# A minibinder on the strand and helix of a Streptomyces DUF4333 protein

The surface covered by the binder consists of an exposed β-strand, the loops at either end of it and one face of a neighbouring helix. It belongs to a DUF4333 domain-containing protein from Streptomyces. The 66-residue minibinder pairs its first strand with the target strand and lays its sheet against the helix.

Target sequence: MLEADASPAAGAAFSEQLEYELRGRTLKMAGAPGATTATCPDGLESSKGTTTTCSVTYDGLKVEWTVRIGDNAAWSDQYVQYEATPNSGILTRDGVARLLYGNYSTMDYALCNDIPAAALVPLNTESKYRCEIVFPGKQPTGYASPVRATEAGPRAA

Starting binder sequence: PDVDPAALRDFAPEARRRILRIAEFPAVRAIFFLNDRSIMLFLVDGSMVYIEFDPNGNILDVETYR

The predicted pose of the binder on its target:
């Protein structure tokens, strides 16, 4: 379960709710459990057109989310739409392993090129981290495929 | 799983021996070689085990996930 802990109380300030949301989105991107913190500017209003930057950490790695506040949802005045874009992706050894094993569950083993516990990488593009999947009865060929970070978690290239 | 010994050449000798023994356990479904000092095991029960070796091949860290 990849959810941020300590969800905000009912009636919490918009900034606190946004911080919780962005912690969760950052965890989803990492694809692995980890400690998160988030800071949006104090007094951030949910006014349409407001643009701001919130800082989120994942196990000490910092991701900045550019946030733009939109209209209230058509079905509720209590729900404000927003768009947020991170400045980096995160890849984790655990997230990559879970992703690749899920994709290739019949593998015997995988050979990766020095994946750290966590790393900041460019978002939505091939990272420098690669793994070769070796299936039963096969030998490694030396052709490892890159992984990439996406907002939905790691993906095979 | 059937691991080619050449895949272990960058590990310390003690780590190589431990890994080959680990690969023989029926409970180990797959092994990820993350770098020259650490592996991730996928077990048949769905759990994962991270193992890191020190430069001498002794186990430095073990983390289990469900």
């Amino acid at each position: 379960m990849l959810e941020a802990d300590a969800s905000p109380a009912a009636g919490a300030a918009f900034s606190e709710q946004l911080e919780y949301e962005l912690r969760g989105r950052t965890l989803k991107m990492a694809g692995a459990p980890g400690a998160t913190t988030a800071t949006c500017p104090d007094g951030l209003e949910s006014s349409k057109g407001t643009t701001t930057t919130c800082s989120v950490t994942y196990d000490g790695l910092k991701v900045e989310w550019t946030v733009r506040i939109g209209d209230n949802a058509a079905w509720s005045d209590q729900y404000v739409q927003y768009e947020a874009t991170p400045n980096s992706g995160i890849l984790t050894r655990d997230g990559v392993a879970r992703l690749l094993y899920g994709n290739y569950s019949t593998m015997d083993y995988a050979l990766c090129n020095d994946i750290p516990a966590a790393a900041l990488v460019p978002l939505n593009t091939e990272s420098k981290y690669r793994c070769e999947i070796v299936f039963p009865g096969k030998q490694p060929t030396g052709y490892a495929s890159p992984v990439r970070a996406t907002e939905a978690g790691p993906r095979a290239a | 799983p059937d691991v080619d010994p050449a895949a272990l050449r960058d590990f310390a000798p003690e780590a190589r021996r431990r890994i080959l023994r680990i690969a023989e356990f029926p409970a180990v479904r797959a092994i990820f070689f993350l770098n020259d000092r650490s592996i991730m095991l996928f077990l048949v029960d769905g759990s994962m085990v991270y193992i890191e070796f020190d430069p001498n091949g002794n186990i430095l860290d073990v983390e289990t996930y469900r």

All structures here, and all gains or losses in binding, are computed rather than measured. Each variant is made from and compared with the best design so far, called the reference. Replacements are always in the binder.

## 1. P5E, A7D, L34Y and M48W

In the binder's N-terminal loop, P5 has no lasting target contact and A7 rests on target L111. L34, in strand 1, touches target R93 and forms backbone hydrogen bonds with D114 and I115. M48, in strand 3, lies against target R98.

The variant ranks far worse than the starting design. It yields no reliable model of the complex, so the loss cannot be traced to any one replacement.

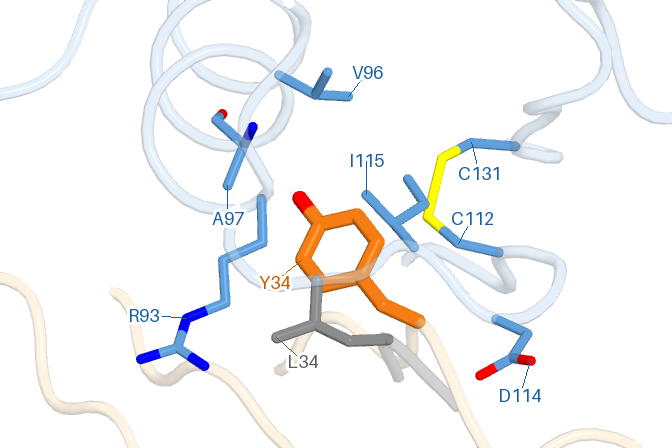
L34Y laid onto the reference pose near target R93, D114 and I115, with the old side chain gray, the new one orange and target residues blue. Only one of the repeated predictions is pictured each time, with dashes for its possible hydrogen bonds; the text goes by what most predictions agree on, which may be fewer bonds.

## 2. D2N, A30F, R37H and Y50Q

Binder D2 only grazes target D108 and Y109, while A30 in strand 1 sits against target Y101 and M107. R37 in strand 2 forms a salt bridge with target D114, and Y50 in strand 3 touches and hydrogen-bonds to target R93.

Predicted affinity is far lower, and the starting design remains the reference. No dependable binding geometry emerges. Crowding at position 30 and lost polar contacts are both plausible causes, but cannot be separated.

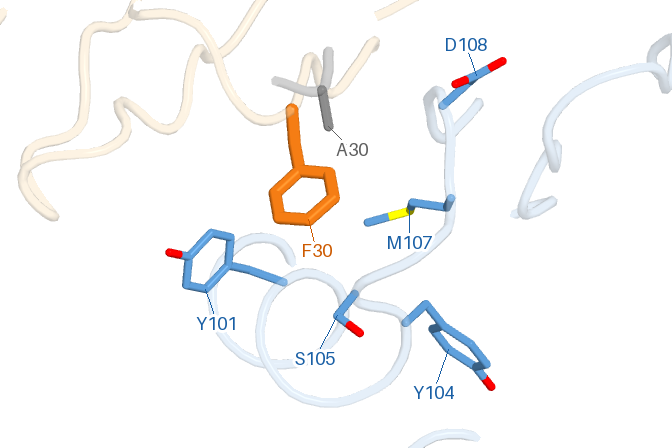
A30F beside target Y101, Y104 and M107.

## 3. F33V

F33 lies in the binder's pairing strand. Its backbone hydrogen-bonds to target A110 and C112, and its ring covers target Y109 and L111.

Predicted affinity increases greatly, and this variant becomes the reference. V33 keeps the backbone bonds and the L111 contact but gives up Y109, while binder N35 gains a hydrogen bond to target D114. Valine is β-branched and favors an extended backbone, so it may support the strand pairing better than the bulkier ring.

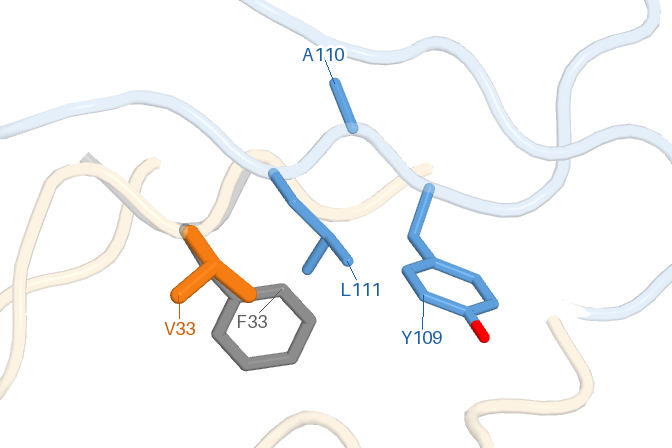
F33V opposite target Y109, A110 and L111.

## 4. Y50Q

In the reference, the ring of binder Y50 lies against R93 of the target helix.

With glutamine there, the design is far inferior by the score and is dropped. Q50 hardly reaches target R93 or D94. Several binder residues also lose contacts: A30 with target M107, L34 with the D114 backbone and E63 with R93. A broad ring probably supports the arginine in a way that a flexible amide cannot.

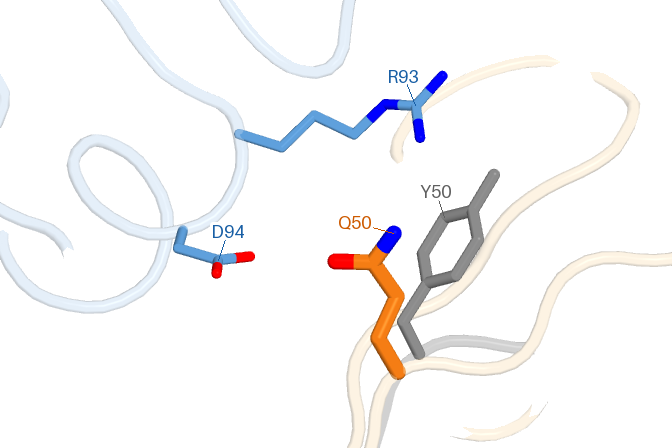
Y50Q near target R93 and D94.

## 5. D4E

Binder D4, in the N-terminal loop, makes a backbone hydrogen bond to target Y109. Glutamate keeps the charge and adds a methylene group.

This variant ranks far worse, and the reference stands. The binder can no longer be placed with confidence, so contacts offer no explanation. The longer side chain may fit the local turn of the loop poorly.

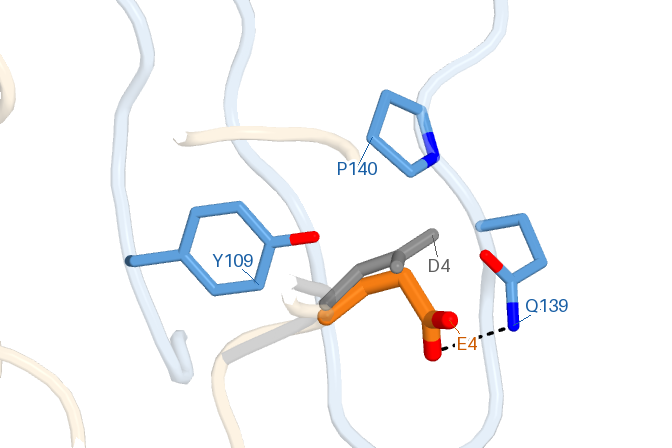
D4E with target Y109, Q139 and P140.

## 6. P1Y

The binder's first residue, P1, touches D108 at the start of the target strand.

Predicted affinity decreases sharply with tyrosine, so proline stays. There is no trustworthy bound model to inspect, and the cause of so large an effect at the chain's end remains unclear.

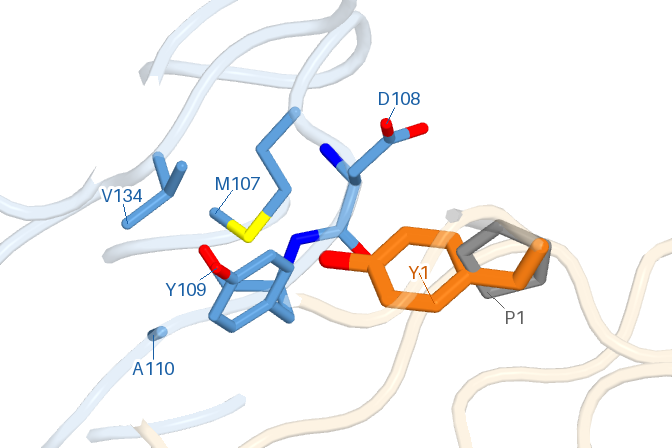
P1Y overlaid on the reference pose near target M107, D108 and Y109.

## 7. A30G, F32M, V33F and M48W

Along the binder's pairing strand, A30 touches target Y101 and M107, F32 sits among target A97, L100, Y101, M107 and A110, and V33 meets target L111. Binder M48 leans on target R98.

The combination is far inferior by the score and is not kept. G30 makes almost no contact, and M32 settles among target V96, A97, L100 and C112. F33 regains target Y109, W48 stays on R98, and binder N35 loses its hydrogen bond to target D114. Undoing F33V probably contributes, and glycine may loosen the strand, but their shares are unknown.

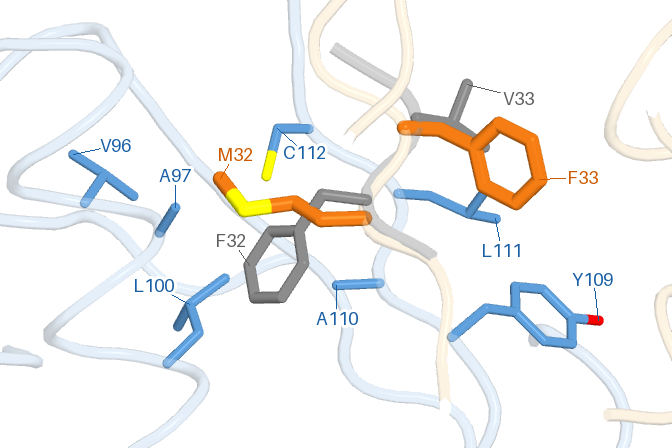
F32M and V33F among target V96, A97, L100, Y109, L111 and C112.

## 8. N35L

Binder N35, in the loop after the pairing strand, lies against target D114 and hydrogen-bonds to it.

Leucine gives a lower predicted affinity, and asparagine is retained. L35 touches target N113 and forms a backbone bond with C112. Binder L34 gains contact with target I115 but loses its backbone bond to D114, and the salt bridge from binder E63 to target R93 disappears. A polar amide likely suits the neighbourhood of the acidic D114 better than a hydrocarbon does.

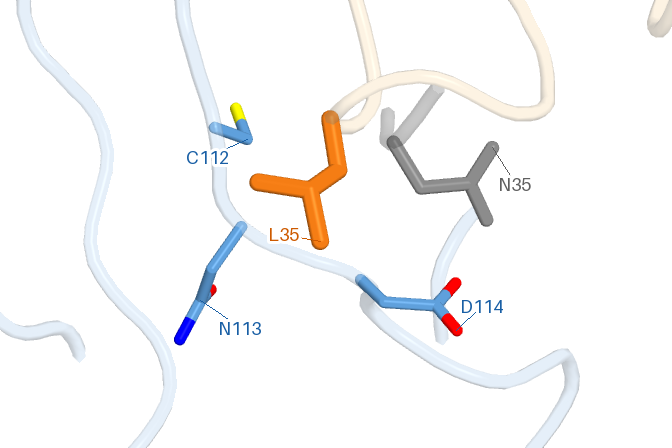
N35L beside target C112, N113 and D114.

## 9. P1I, A7T, F32W and Y50D

Binder P1, A7 and Y50 touch target D108, L111 and R93, respectively. Binder F32 occupies the hydrophobic patch between the target's helix and strand.

The variant ranks far worse, leaving the reference unchanged. I1 keeps target D108, T7 adds P140, and W32 extends to V96, Y104, C112 and I133. D50 forms a salt bridge with target R93 but sits close to the like-charged D94, and binder R29 loses its hydrogen bonds to target S105 and M107. Repulsion, loss of the tyrosine ring or tryptophan's bulk could each outweigh the added contacts.

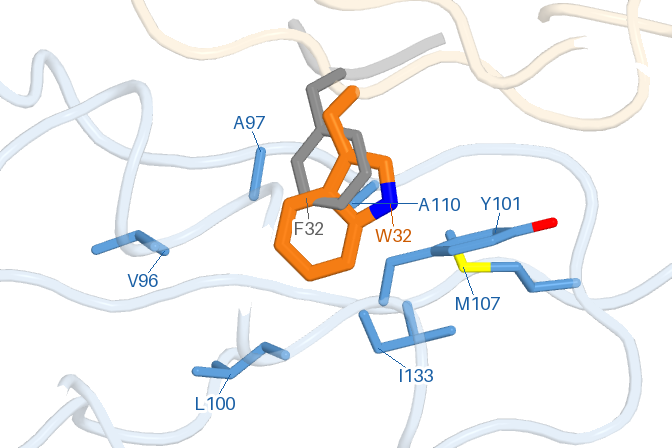
F32W amid target V96, A97, L100, Y101, M107, A110 and I133.

## 10. F25E, F32V, L34I and M40F

Binder F25 is a loop residue without a persistent target contact, and F32 fills the patch around target A97. L34 touches target R93 and bonds to the D114 backbone, while M40 in strand 2 meets target D94.

Predicted affinity is higher, and all four replacements pass into the reference. E25 stays clear of the target, V32 keeps only target A97 and A110, I34 adds I115, and F40 spreads over R93, D94 and A97. The gain comes despite the loss of binder R29's hydrogen bonds and E63's salt bridge. β-Branched residues may steady the pairing strand while the new ring covers the helix, although no replacement is tested alone.

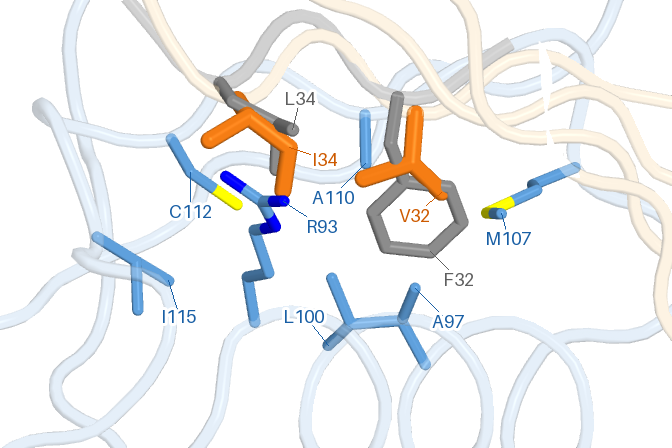
F32V and L34I facing target R93, A97, A110 and I115.

## 11. Y65E

Y65, in the binder's fourth strand, hydrogen-bonds to D94 of the target helix.

The glutamate variant is superior by the score and takes over as the reference. E65 forms a salt bridge with target R98, which apparently outweighs its closeness to the acidic D94. Elsewhere, binder V32 gains target L100, and I34 trades its I115 contact and D114 backbone bond for packing against target C112 and D114. Binder N35 loses its hydrogen bond to D114, so that bond seems dispensable.

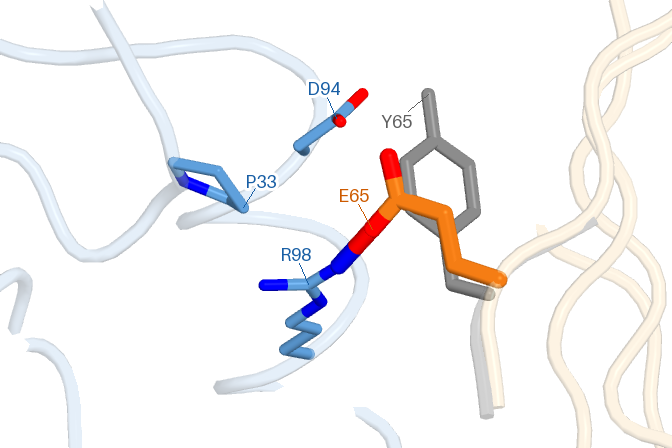
Y65E with target P33, D94 and R98.

## 12. A7E

The methyl group of binder A7 rests on L111 of the target strand.

Predicted affinity is far lower with glutamate, and alanine stays. No convincing complex is obtained. A charge beside the leucine is probably costly, which would also fit the result for variant 1, where A7D is one of the replacements.

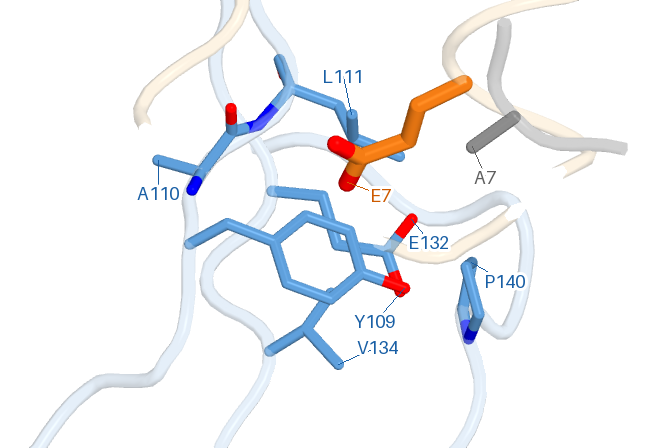
A7E superimposed on the reference pose near target L111, E132 and P140.

## 13. V3S, D4Q, F42M and Y50F

Binder V3 touches target Y109, and D4 makes a backbone bond to that residue while touching target P140. F42 in strand 2 spans target A97, R98 and Y101. Binder Y50 lies against target R93 and hydrogen-bonds to it.

Together, the replacements rank far worse and are discarded. The binder shifts: P1, D2 and A7 lose their contacts, P5 and A6 engage the target strand around C112, and S3 bonds to target R130. Q4 makes only glancing contact, M42 leaves target R98 for L100 and M107, and F50 touches R93 without a hydrogen bond. Either the rearranged loop or the altered helix contacts could be responsible.

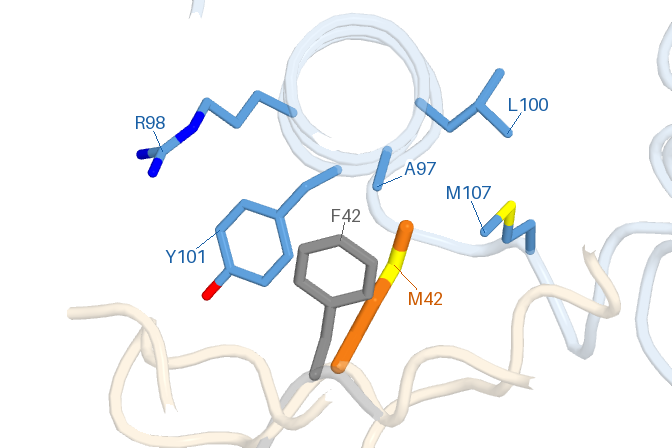
F42M near target A97, R98, L100, Y101 and M107.

## 14. E65D

Binder E65 pairs with target R98 while lying near target D94. Aspartate carries the same charge on a shorter side chain.

Predicted affinity is essentially unchanged, and the reference keeps E65. D65 preserves the salt bridge and no longer sits close to D94. This suggests that the charge matters more here than the exact reach.

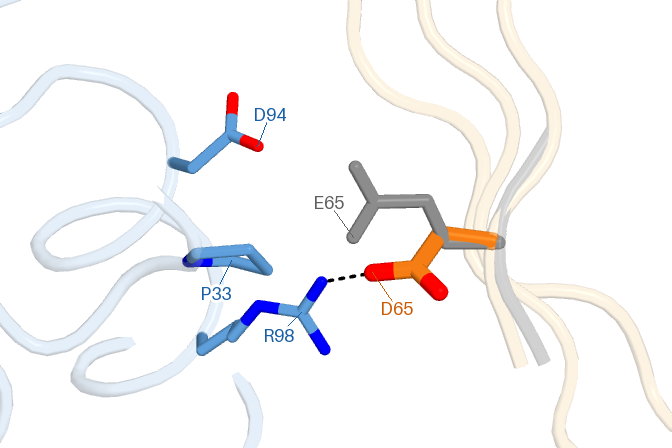
E65D beside target P33, D94 and R98.

## 15. A7V

Binder A7, which contacts target L111, is exchanged for a larger nonpolar residue.

The two designs rank about equally, so alanine remains. V7 touches both L111 and target P140, while binder D4 loses P140 and V32 loses target L100. The site evidently has some spare room, which suggests that glutamate's difficulty lies in its charge or greater length.

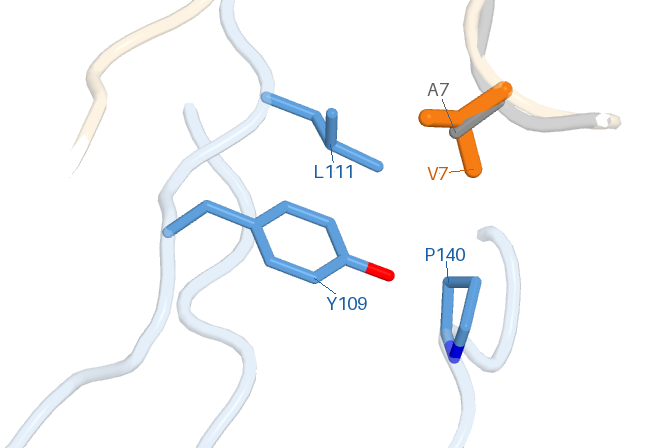
A7V with target Y109, L111 and P140.

## 16. D4N

Binder D4 lies against target P140 and makes its backbone bond to target Y109. Asparagine has nearly the same shape but no charge.

By the score, the variant is level with the reference, which retains D4. N4 keeps both contacts and adds a hydrogen bond to target Q139, while binder V32 loses target L100. Taken with D4E, this points to side-chain length, more than charge, as the constraint.

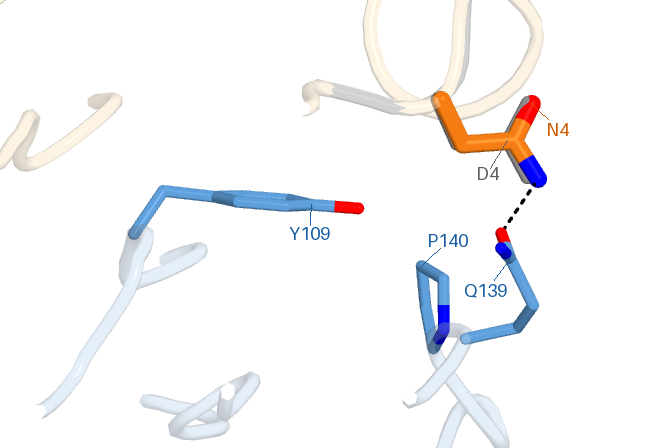
D4N near target Y109, Q139 and P140.

## 17. V3L

V3, in the binder's N-terminal loop, sits against the ring of target Y109.

Predicted affinity decreases, and leucine is not adopted. L3 still touches Y109, but distant contacts change. Binder V32 loses target L100, N35 loses its backbone bond to target C112, and I34 moves from target D114 to I115. The longer side chain may nudge the strand pairing, though the local contacts do not explain the loss.

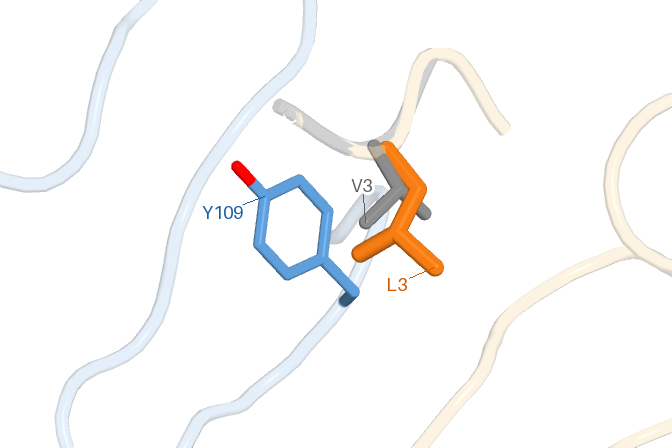
V3L against target Y109.

## What this target wants from a binder

The best design overall is variant 11, which carries F25E, F32V, F33V, L34I, M40F and Y65E. Its predicted affinity is far higher than that of the starting design, and its interface is modelled with confidence.

Final binder sequence: PDVDPAALRDFAPEARRRILRIAEEPAVRAIVVINDRSIFLFLVDGSMVYIEFDPNGNILDVETER

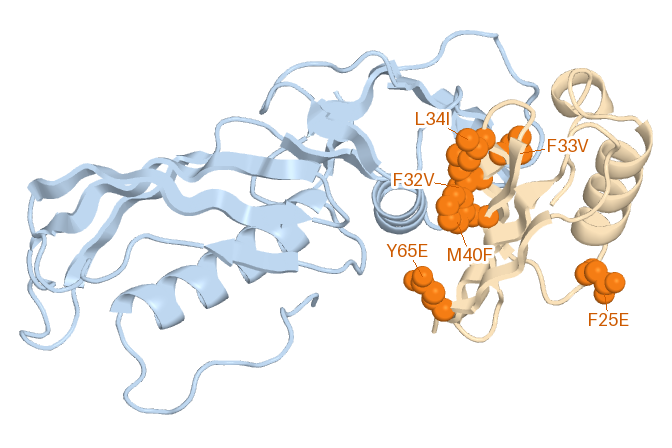
The whole final complex, with the target pale blue, the binder pale orange and side chains that differ from the start as orange spheres.

The predictions favor a binder strand that pairs, through positions 31 and 33 and the following loop residue 35, with the backbone of target D108, A110 and C112. Compact β-branched side chains suit this strand. The evidence is direct for V33, whereas V32 and I34 are supported only as part of a group. At position 35, beside target D114, asparagine is preferred to leucine.

Over the target helix, the favored design places the aromatic rings of F40, F42 and Y50 against target R93, A97, R98 and Y101, although only Y50 is tested singly. An acidic residue at binder position 65, either glutamate or aspartate, complements target R98.

The binder's N-terminal loop covers target D108, Y109, L111 and P140 and is sensitive to small changes. The predictions favor proline at position 1, valine at 3, aspartate or asparagine at 4, and alanine or valine at 7. They argue against tyrosine at 1, longer side chains at 3 or 4, a negative charge at 7, and giving up the ring at 50. A larger set of contacts is not in itself a sign of higher predicted affinity.